Redesigning an antibody Fv against a bacterial toxin

An arginine stood out at this site, a positive charge on a helix with glutamates on either side. Beyond it lay a patch of nonpolar side chains, several strands and an acidic loop. The target was a toxin from Pseudomonadota, possibly just one domain of it, and the binder was an antibody Fv. All structures and binding changes described here were computed, and none was observed experimentally.

Target sequence: MGIGLAECAEAIREGRLLDQLESTNYPGQKIAVVEHNGYAFAVPYVENDEEIFLKTAFPSRKLTRKYLRN

Starting heavy (VH) and light (VL) chains: VH: QVQLVQSGSELKKPGASVRISCKASGYTFTDYPINWVRQAPGQGLEWMGWIYTYTGKPTYAQAFTGRFVFSLDTSVNTAYLQINSLEAGDTAVYYCARGGFPSFWRLLYWGQGTLVTVSS VL: QSALTQPPSASGSPGQSVTISCTGTSSYDIENSYVSWYQQHPGSAPKLIIYEASKRPSGVPDRFSGSKSGNTASLTVSGLQAEDEADYYCSSGTVNSPVVFGGGTKLTVL

Structure prediction before any mutation:
């Protein structure tokens, strides 16, 4: 199911950031890959040199397979 | 305004220990990891690792997994680097630097550096 | 041995441009990593001047530019000024790899 954006930020602070990816559909946007409860979540965000804005978070079977399973 | 202020220089003998402090201000300390970077005299920069300030969990570069200890006191927004069993080769300037979020390795803010001299 | 290779020195005259390279090794590929560049004057802490290969933090002049192609990142300093004389370090990091610095390039302004 879902994860809130506050929980995504907490996961990152706890060292559960798995990767950072570039968005192919939205220039300037990135995707944080975040582990939560054994699943990988895609977290689109934008940033400048000081601030980050997390947009949403959704589970991904593709990213879970790539980063959390063989 | 983000600021990292480090403790003063140290002159030590081999076998002693030293603890360097890095006091942060101008931001929420637990939101950003603190990195430690070494620079021996006349040499380049060498990443030592970072500490997650939210949990206190350290991550060390391979070369620094022994005598080097990262720690925190979040009540005073301070990170520490302790170096045990000092050797002459530990003579260097030690920097703390605040990582980015989520890019912990992007070092926008640096302390002024602390010179540790190890000599007999 | 640095995992990132930089020339040990570079030079240029005032007003000219100089490019400093930063190349990953076969064992440490930077094609899919975030490259940063730091400037360090003698006696001072390093200063971040480029991140994510080509972005400038607020306050860094646009005569500093960066790029990356394949396993090589480049820092270009145009319109050279005397204060650009400094050491320059590239750095690479990802969530999955240890952070590394290049060996540094001493830039001399003639």
């Amino acid at each position: 199911m879902g994860i809130g954006l506050a929980e995504c930020a907490e996961a990152i602070r706890e060292g559960r950031l798995l990767d950072q990816l570039e968005s192919t559909n939205y220039p300037g946007q990135k995707i944080a890959v975040v582990e939560h409860n054994g699943y990988a979540f895609a977290v689109p965000y934008v940033e400048n040199d000081e601030e980050i804005f997390l947009k949403t978070a959704f589970p991904s079977r593709k990213l879970t397979r790539k980063y959390l399973r063989n | 305004q983000v600021q990292l202020v480090q403790s003063g220089s140290e002159l030590k003998k081999p076998g002693a220990s030293v603890r360097i402090s890095c006091k942060a201000s101008g931001y929420t300390f637990t939101d950003y990891p603190i990195n430690w970077v070494r620079q021996a005299p006349g040499q380049g920069l060498e990443w030592m690792g970072w500490i997650y300030t939210y949990t206190g969990k350290p991550t060390y570069a391979q070369a620094f997994t022994g005598r080097f200890v990262f720690s925190l006191d979040t009540s005073v927004n301070t990170a520490y680097l302790q170096i045990n069993s000092l050797e002459a080769g530990d003579t260097a300037v030690y920097y703390c630097a605040r990582g980015g979020f989520p890019s912990f390795w992007r070092l926008l803010y640096w302390g002024q550096g602390t010179l540790v001299t190890v000599s007999s | 041995q640095s995992a990132l290779t930089q020339p040990p020195s570079a030079s240029g005259s005032p007003g000219q441009s100089v490019t400093i390279s930063c190349t990953g090794t076969s064992s440490y590929d930077i094609e899919n990593s975030y490259v940063s560049w730091y400037q360090q004057h003698p006696g001072s802490a390093p200063k971040l001047i480029i991140y994510e290969a080509s972005k400038r933090p607020s306050g860094v002049p646009d005569r500093f530019s960066g790029s990356k192609s394949g396993n090589t990142a480049s820092l270009t300093v145009s319109g050279l000024q005397a204060e650009d004389e400094a050491d320059y370090y590239c750095s690479s990091g990802t969530v999955n790899s240890p952070v590394v610095f290049g060996g540094g390039t001493k830039l001399t302004v003639l």

Residues are numbered sequentially along each chain, without an antibody numbering scheme. Each round altered the current lead, initially the starting design, and was judged against it.

The first round combined heavy T55I and R106K. T55, in CDR-H2, rested against target E14, and R106, in CDR-H3, formed a salt bridge with target E47. The pair yielded a predicted binder equivalent to the current lead, which stayed. I55 still met E14, while K106 kept the bridge and added a hydrogen bond to the target N48 backbone. Both probably just took over their predecessors' jobs.

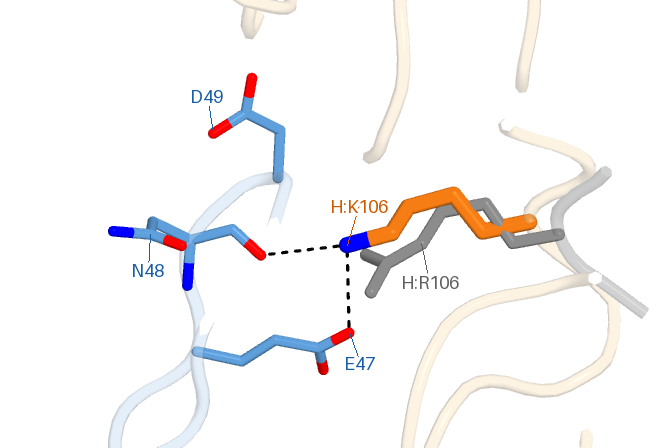
Heavy R106K beside target E47, N48 and D49, with the old side chain gray, the new one orange and target residues blue. Here and below, any dashes link polar atoms that lie close in one sampled model; some don't hold up in repeat predictions, and the text doesn't count them.

Round two made heavy D31Q and Y52H. D31, in CDR-H1, paired with the helix arginine, target R13, and Y52, in CDR-H2, lay against target G15. The computed verdict was strongly destabilizing for binding. The variant could not be placed reliably, so its contacts were unknown. Removing the charge opposite R13 was a plausible cause, though the changes were not separated.

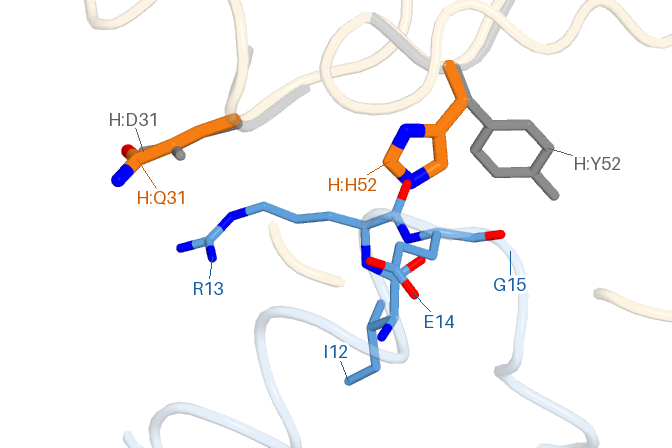
Heavy Y52H and D31Q, overlaid on the earlier design's pose, near target I12, R13, E14 and G15.

Round three tried heavy Y52W alone, replacing the ring over target G15. In this variant, the predicted interaction was greatly weakened. The tryptophan still reached G15, but heavy P102 lost target I12, and heavy Y109 lost its hydrogen bond to target E50. The larger ring may have nudged the heavy chain out of position.

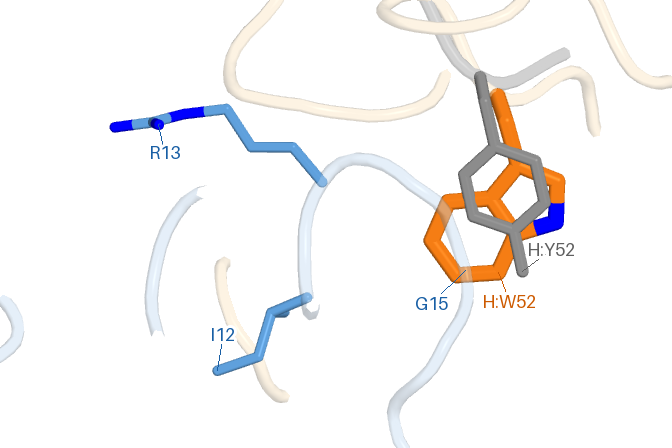
Heavy Y52W near target I12, R13 and G15.

Round four paired heavy Y54D with L108Q. Y54, in CDR-H2, lay across target E10, R13 and E14 and hydrogen-bonded to E10, while L108, in CDR-H3, only grazed target D49 and E50. Predicted affinity decreased sharply, and no dependable pose emerged. An aspartate between two glutamates could have been repelled, although L108Q may have contributed.

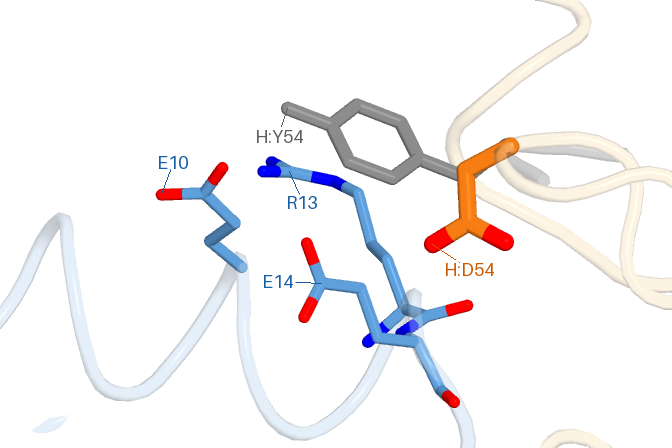
Heavy Y54D, overlaid on the earlier design's pose, beside target E10, R13 and E14.

Round five made heavy Y54R, at the same helix contact, and heavy R98H, where a CDR-H3 arginine bridged to target E50. The combination was a large predicted loss for binding. Its placement was too uncertain to read contacts from. A mostly uncharged histidine would be a poor partner for E50, but either change could have been responsible.

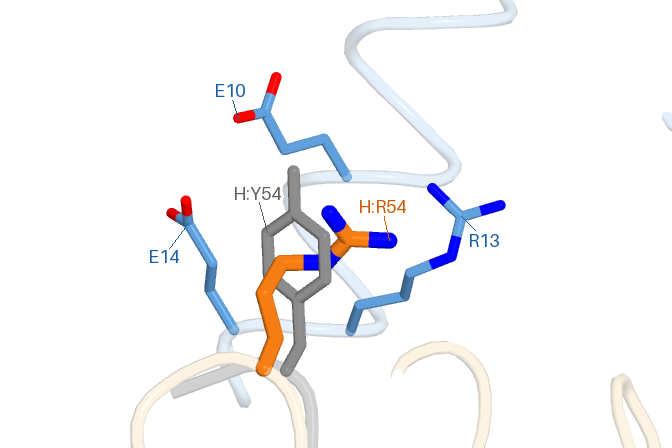
Heavy Y54R, overlaid on the earlier design's pose, beside target E10, R13 and E14.

Round six turned to CDR-L3 with light V95I and N96R. V95 ran along target L17 through Q20, and N96 hydrogen-bonded to the target L18 backbone. The pair stabilized the modelled complex and became the current lead. I95 touched L17 and D19, while R96 formed a salt bridge with D19 and reached target Y67. The new charge pair was the likeliest explanation, although the isoleucine's share was unknown.

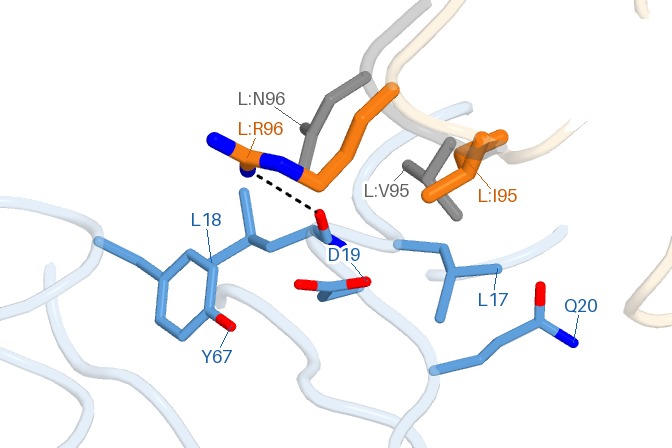
Light V95I and N96R with target L17, L18, D19, Q20 and Y67.

Round seven combined heavy Y52W, over target G15, with light E52Y in CDR-L2. E52 bridged to target K30 but also sat near the like charge of target E47. Together they yielded a far looser predicted binder and were dropped. W52 still touched G15, and the new tyrosine met K30 and hydrogen-bonded to E47, but the bridge was gone and light Y51 and P57 lost contact with target D49. Since tryptophan had already fared badly alone, little could be concluded about E52Y.

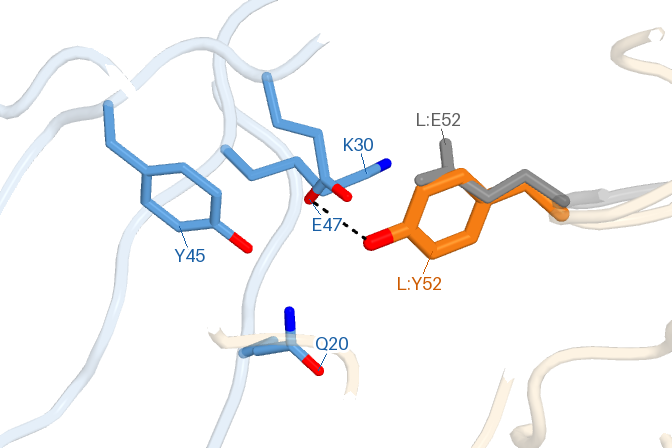
Light E52Y among target Q20, K30, Y45 and E47.

Round eight made heavy Y54R and W105Y. Y54 still covered target E10, R13 and E14, and W105, in CDR-H3, leaned on target Q20. The computed verdict was stabilizing for binding, and this became the current lead. R54 formed a salt bridge with E10, despite lying near the positive R13, and Y105 added a hydrogen bond to Q20 while staying against it. Either could have supplied the gain. In hindsight, R98H looked the likelier culprit in round five, although the light chain had changed since.

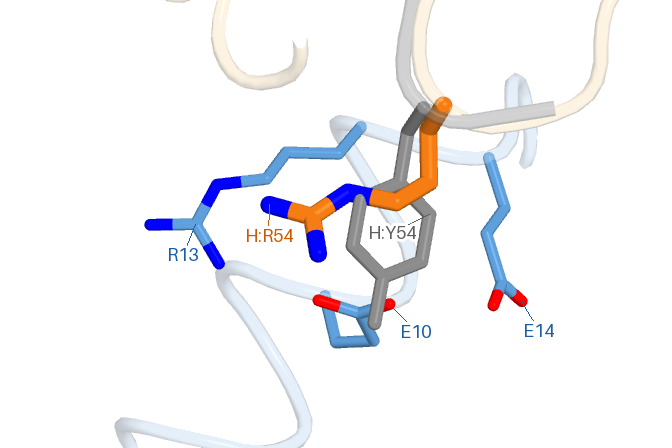
Heavy Y54R beside target E10, R13 and E14.

Round nine introduced heavy D31N and R54N, where the old residues bridged to target R13 and E10, respectively. In this variant, the predicted interaction was weakened, so the lead was kept. N31 hydrogen-bonded to R13 and N54 to E10. Neutral amides reached the same partners but apparently could not make up for both charge pairs.

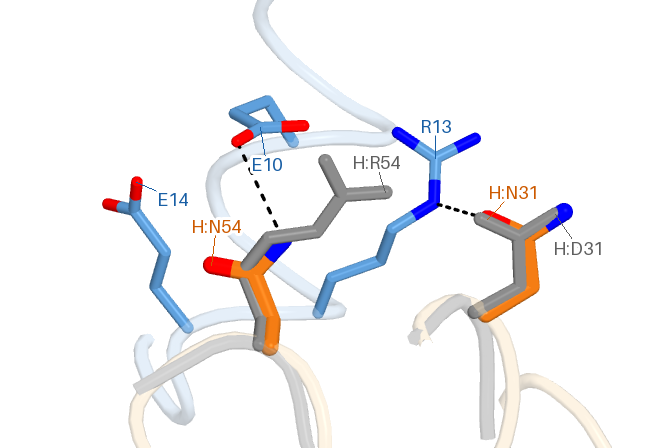
Heavy R54N and D31N with target E10, R13 and E14.

Round ten tested heavy P102I alone. This CDR-H3 proline sat in the nonpolar patch of target I12, L17, Y45 and I52. Predicted affinity increased, and the variant became the current lead. I102 touched I12, L17, Y45 and E47, and the backbones of heavy F101, I102 and S103 all gained hydrogen bonds to E47, although S103 lost its bond to target Q20. Proline has no backbone NH, so replacing it probably supplied a donor and let the loop settle around the glutamate while keeping a nonpolar side chain in the patch.

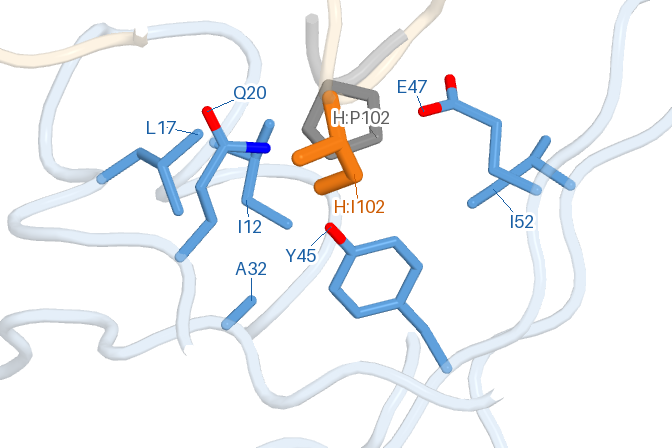
Heavy P102I among target I12, L17, Q20, A32, Y45, E47 and I52.

Round eleven made heavy Y52L and Y105F. Y52 lay over target G15, and Y105 both touched and hydrogen-bonded to target Q20. The pair was predicted to be binding-neutral and was not kept. L52 merely brushed the target, and F105 stayed against Q20 without the bond. Heavy S103 regained its own bond to Q20, which may have compensated.

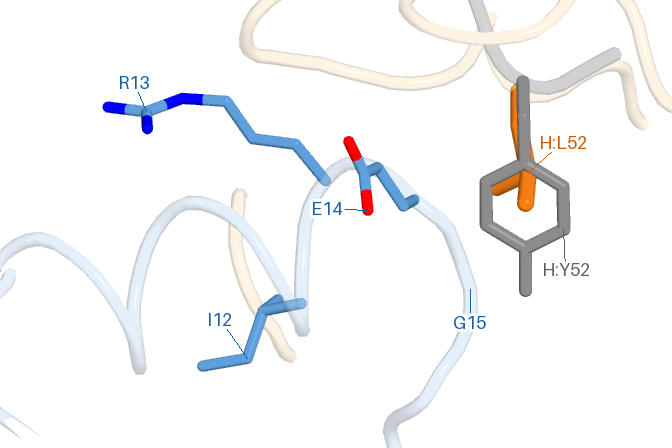
Heavy Y52L near target I12, R13, E14 and G15.

Round twelve tried light P57V, at a CDR-L2 proline touching target D49. It left the modelled complex about as stable as before, and the lead stood. Valine made the same contact, and light S58 came against target E50. The proline ring itself seemed dispensable.

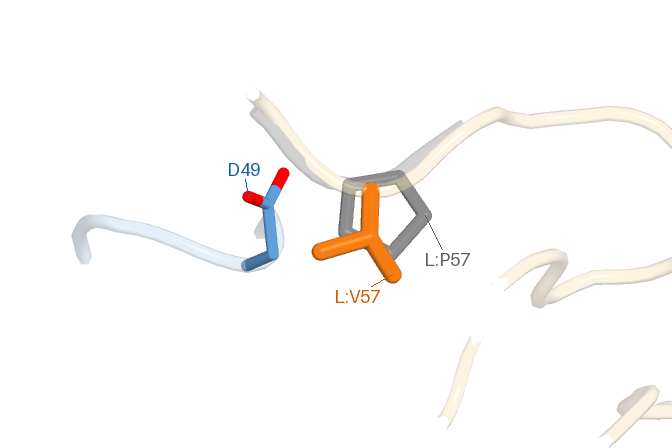
Light P57V beside target D49.

Round thirteen combined light Y34N and P57R. Y34, in CDR-L1, touched target Q20, E22 and K30 and hydrogen-bonded to E22, while P57 met target D49. This yielded a predicted binder on a par with the current lead, which remained. N34 only skimmed K30, and R57 lay against D49 without forming a salt bridge. The contacts did not clearly explain why losing the tyrosine cost so little.

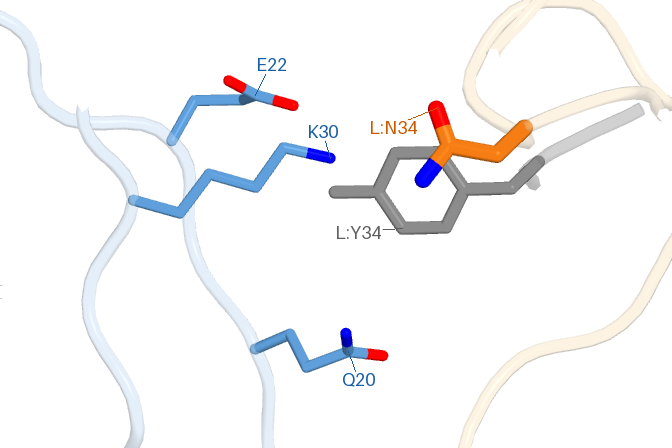
Light Y34N near target Q20, E22 and K30.

Round fourteen made light P57S and S58T. P57 touched target D49, and S58 hydrogen-bonded to D49 through its backbone and also to target E50. The computed verdict was neutral for binding, so neither was kept. Both new side chains hydrogen-bonded to D49, but light Y51 lost its bond to that residue's backbone. Such bonds compete with water, and rearranging them probably gained little.

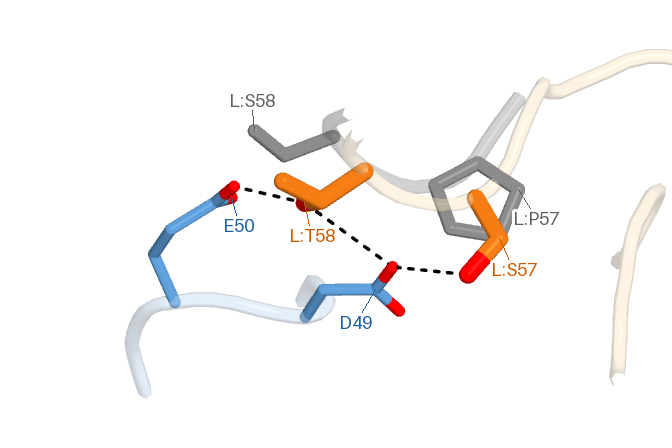
Light S58T and P57S with target D49 and E50.

Round fifteen paired heavy R54Q with R106E. R54 bridged to target E10, while R106 bridged to target E47 and bonded to the N48 backbone. In this variant, the predicted interaction was severely weakened. Q54 hardly reached target R13, and E106 held no lasting contact. Two salt bridges had gone, and the acidic loop probably repelled the new glutamate.

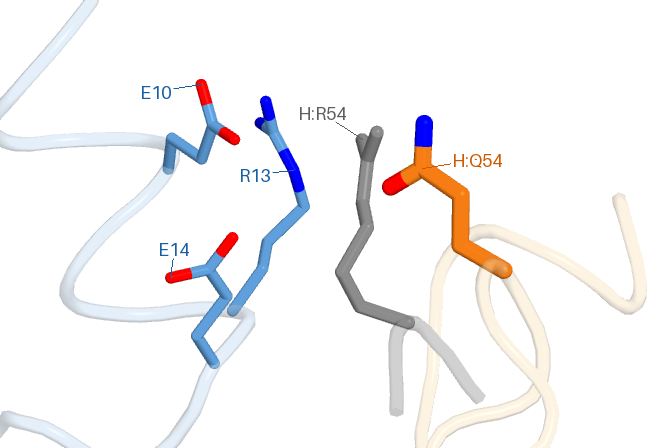
Heavy R54Q near target E10, R13 and E14.

Round sixteen made heavy R54F and G100Y. R54 paired with target E10, and G100, in CDR-H3, scarcely met target E47. Predicted affinity decreased, and the lead stayed. F54 covered target E10, R13 and E14 without a bridge. Y100 lay against target E47, N48 and D49, while light Y51 lost its contact with N48 and its bond to the D49 backbone. The lost charge, crowding at the loop, or both may have outweighed the added surface.

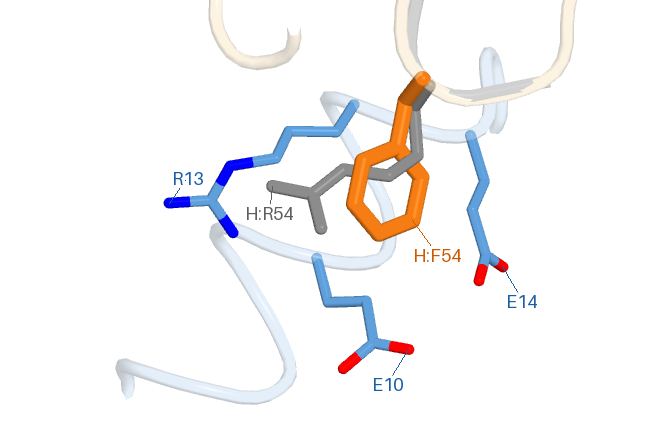
Heavy R54F beside target E10, R13 and E14.

Round seventeen tested heavy L108K, where the leucine now rested against target D49. The change was predicted to be binding-neutral and was not carried forward. K108 bridged to both D49 and E50, but light Y51 and S58 each lost a hydrogen bond to those residues. The lysine apparently competed for acids that already had partners.

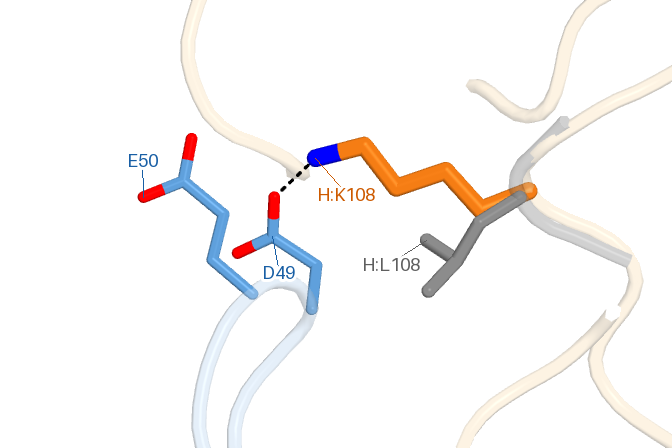
Heavy L108K with target D49 and E50.

Round eighteen combined heavy Y52H and R106W. Y52 covered target G15, and R106 held target E47 and the N48 backbone. The pair left the modelled complex about equally stable, and the lead stood. H52 hydrogen-bonded to the target backbone at R13 and G15, while W106 spread over E47, N48 and D49. These contacts may have offset the lost bridge. That histidine was tolerated here also shifted suspicion toward D31Q in round two.

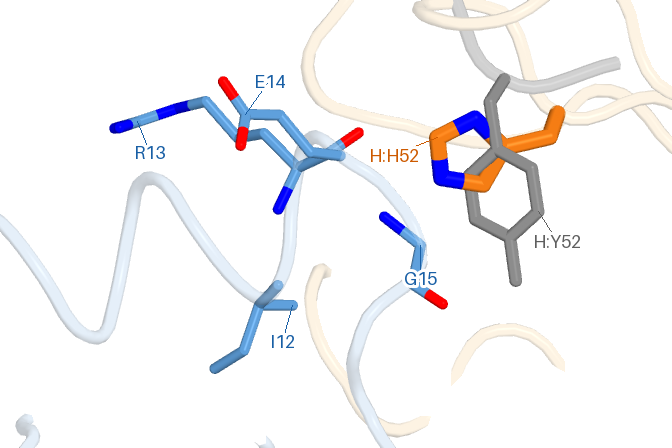
Heavy Y52H near target I12, R13, E14 and G15.

The best design was the one from round ten, carrying heavy Y54R, P102I and W105Y with light V95I and N96R. It was predicted to bind far better than the start, with a confidently modelled interface.

Final sequences: VH: QVQLVQSGSELKKPGASVRISCKASGYTFTDYPINWVRQAPGQGLEWMGWIYTRTGKPTYAQAFTGRFVFSLDTSVNTAYLQINSLEAGDTAVYYCARGGFISFYRLLYWGQGTLVTVSS VL: QSALTQPPSASGSPGQSVTISCTGTSSYDIENSYVSWYQQHPGSAPKLIIYEASKRPSGVPDRFSGSKSGNTASLTVSGLQAEDEADYYCSSGTIRSPVVFGGGTKLTVL

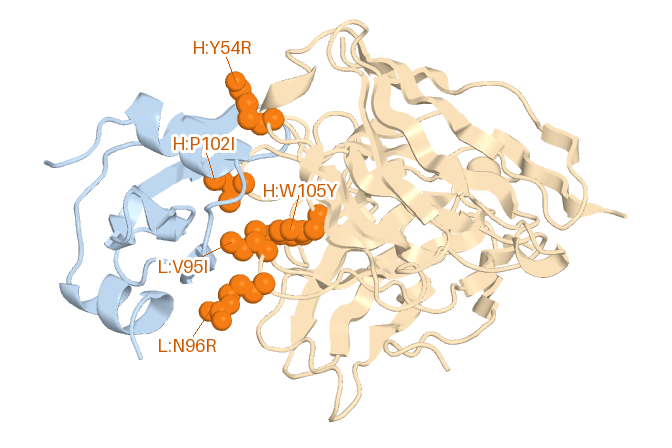
The whole final complex, with the target pale blue, the binder pale orange and side chains that differ from the start as orange spheres.

The predictions favored nonpolar side chains at heavy 101 and 102, against the patch around target I12, with the loop backbone free to hydrogen-bond to target E47. P102I was the only gain traced to a single change. Around that core they favored matched charges: aspartate at heavy 31 for target R13, arginine at heavy 54 for E10, and arginine at light 96 for D19, although these were only ever changed in pairs. An aromatic ring at heavy 105 suited target Q20, and heavy 106 accepted arginine, lysine or, in one pairing, tryptophan beside E47.

The predictions argued against tryptophan at heavy 52, where smaller residues could be accommodated. Less directly, they argued against acids at heavy 54 or 106 and against giving up the charges at heavy 31 or 98. Light 57 tolerated varied side chains, and further polar contacts to target D49 and E50 brought no predicted gain, probably because they displaced existing ones.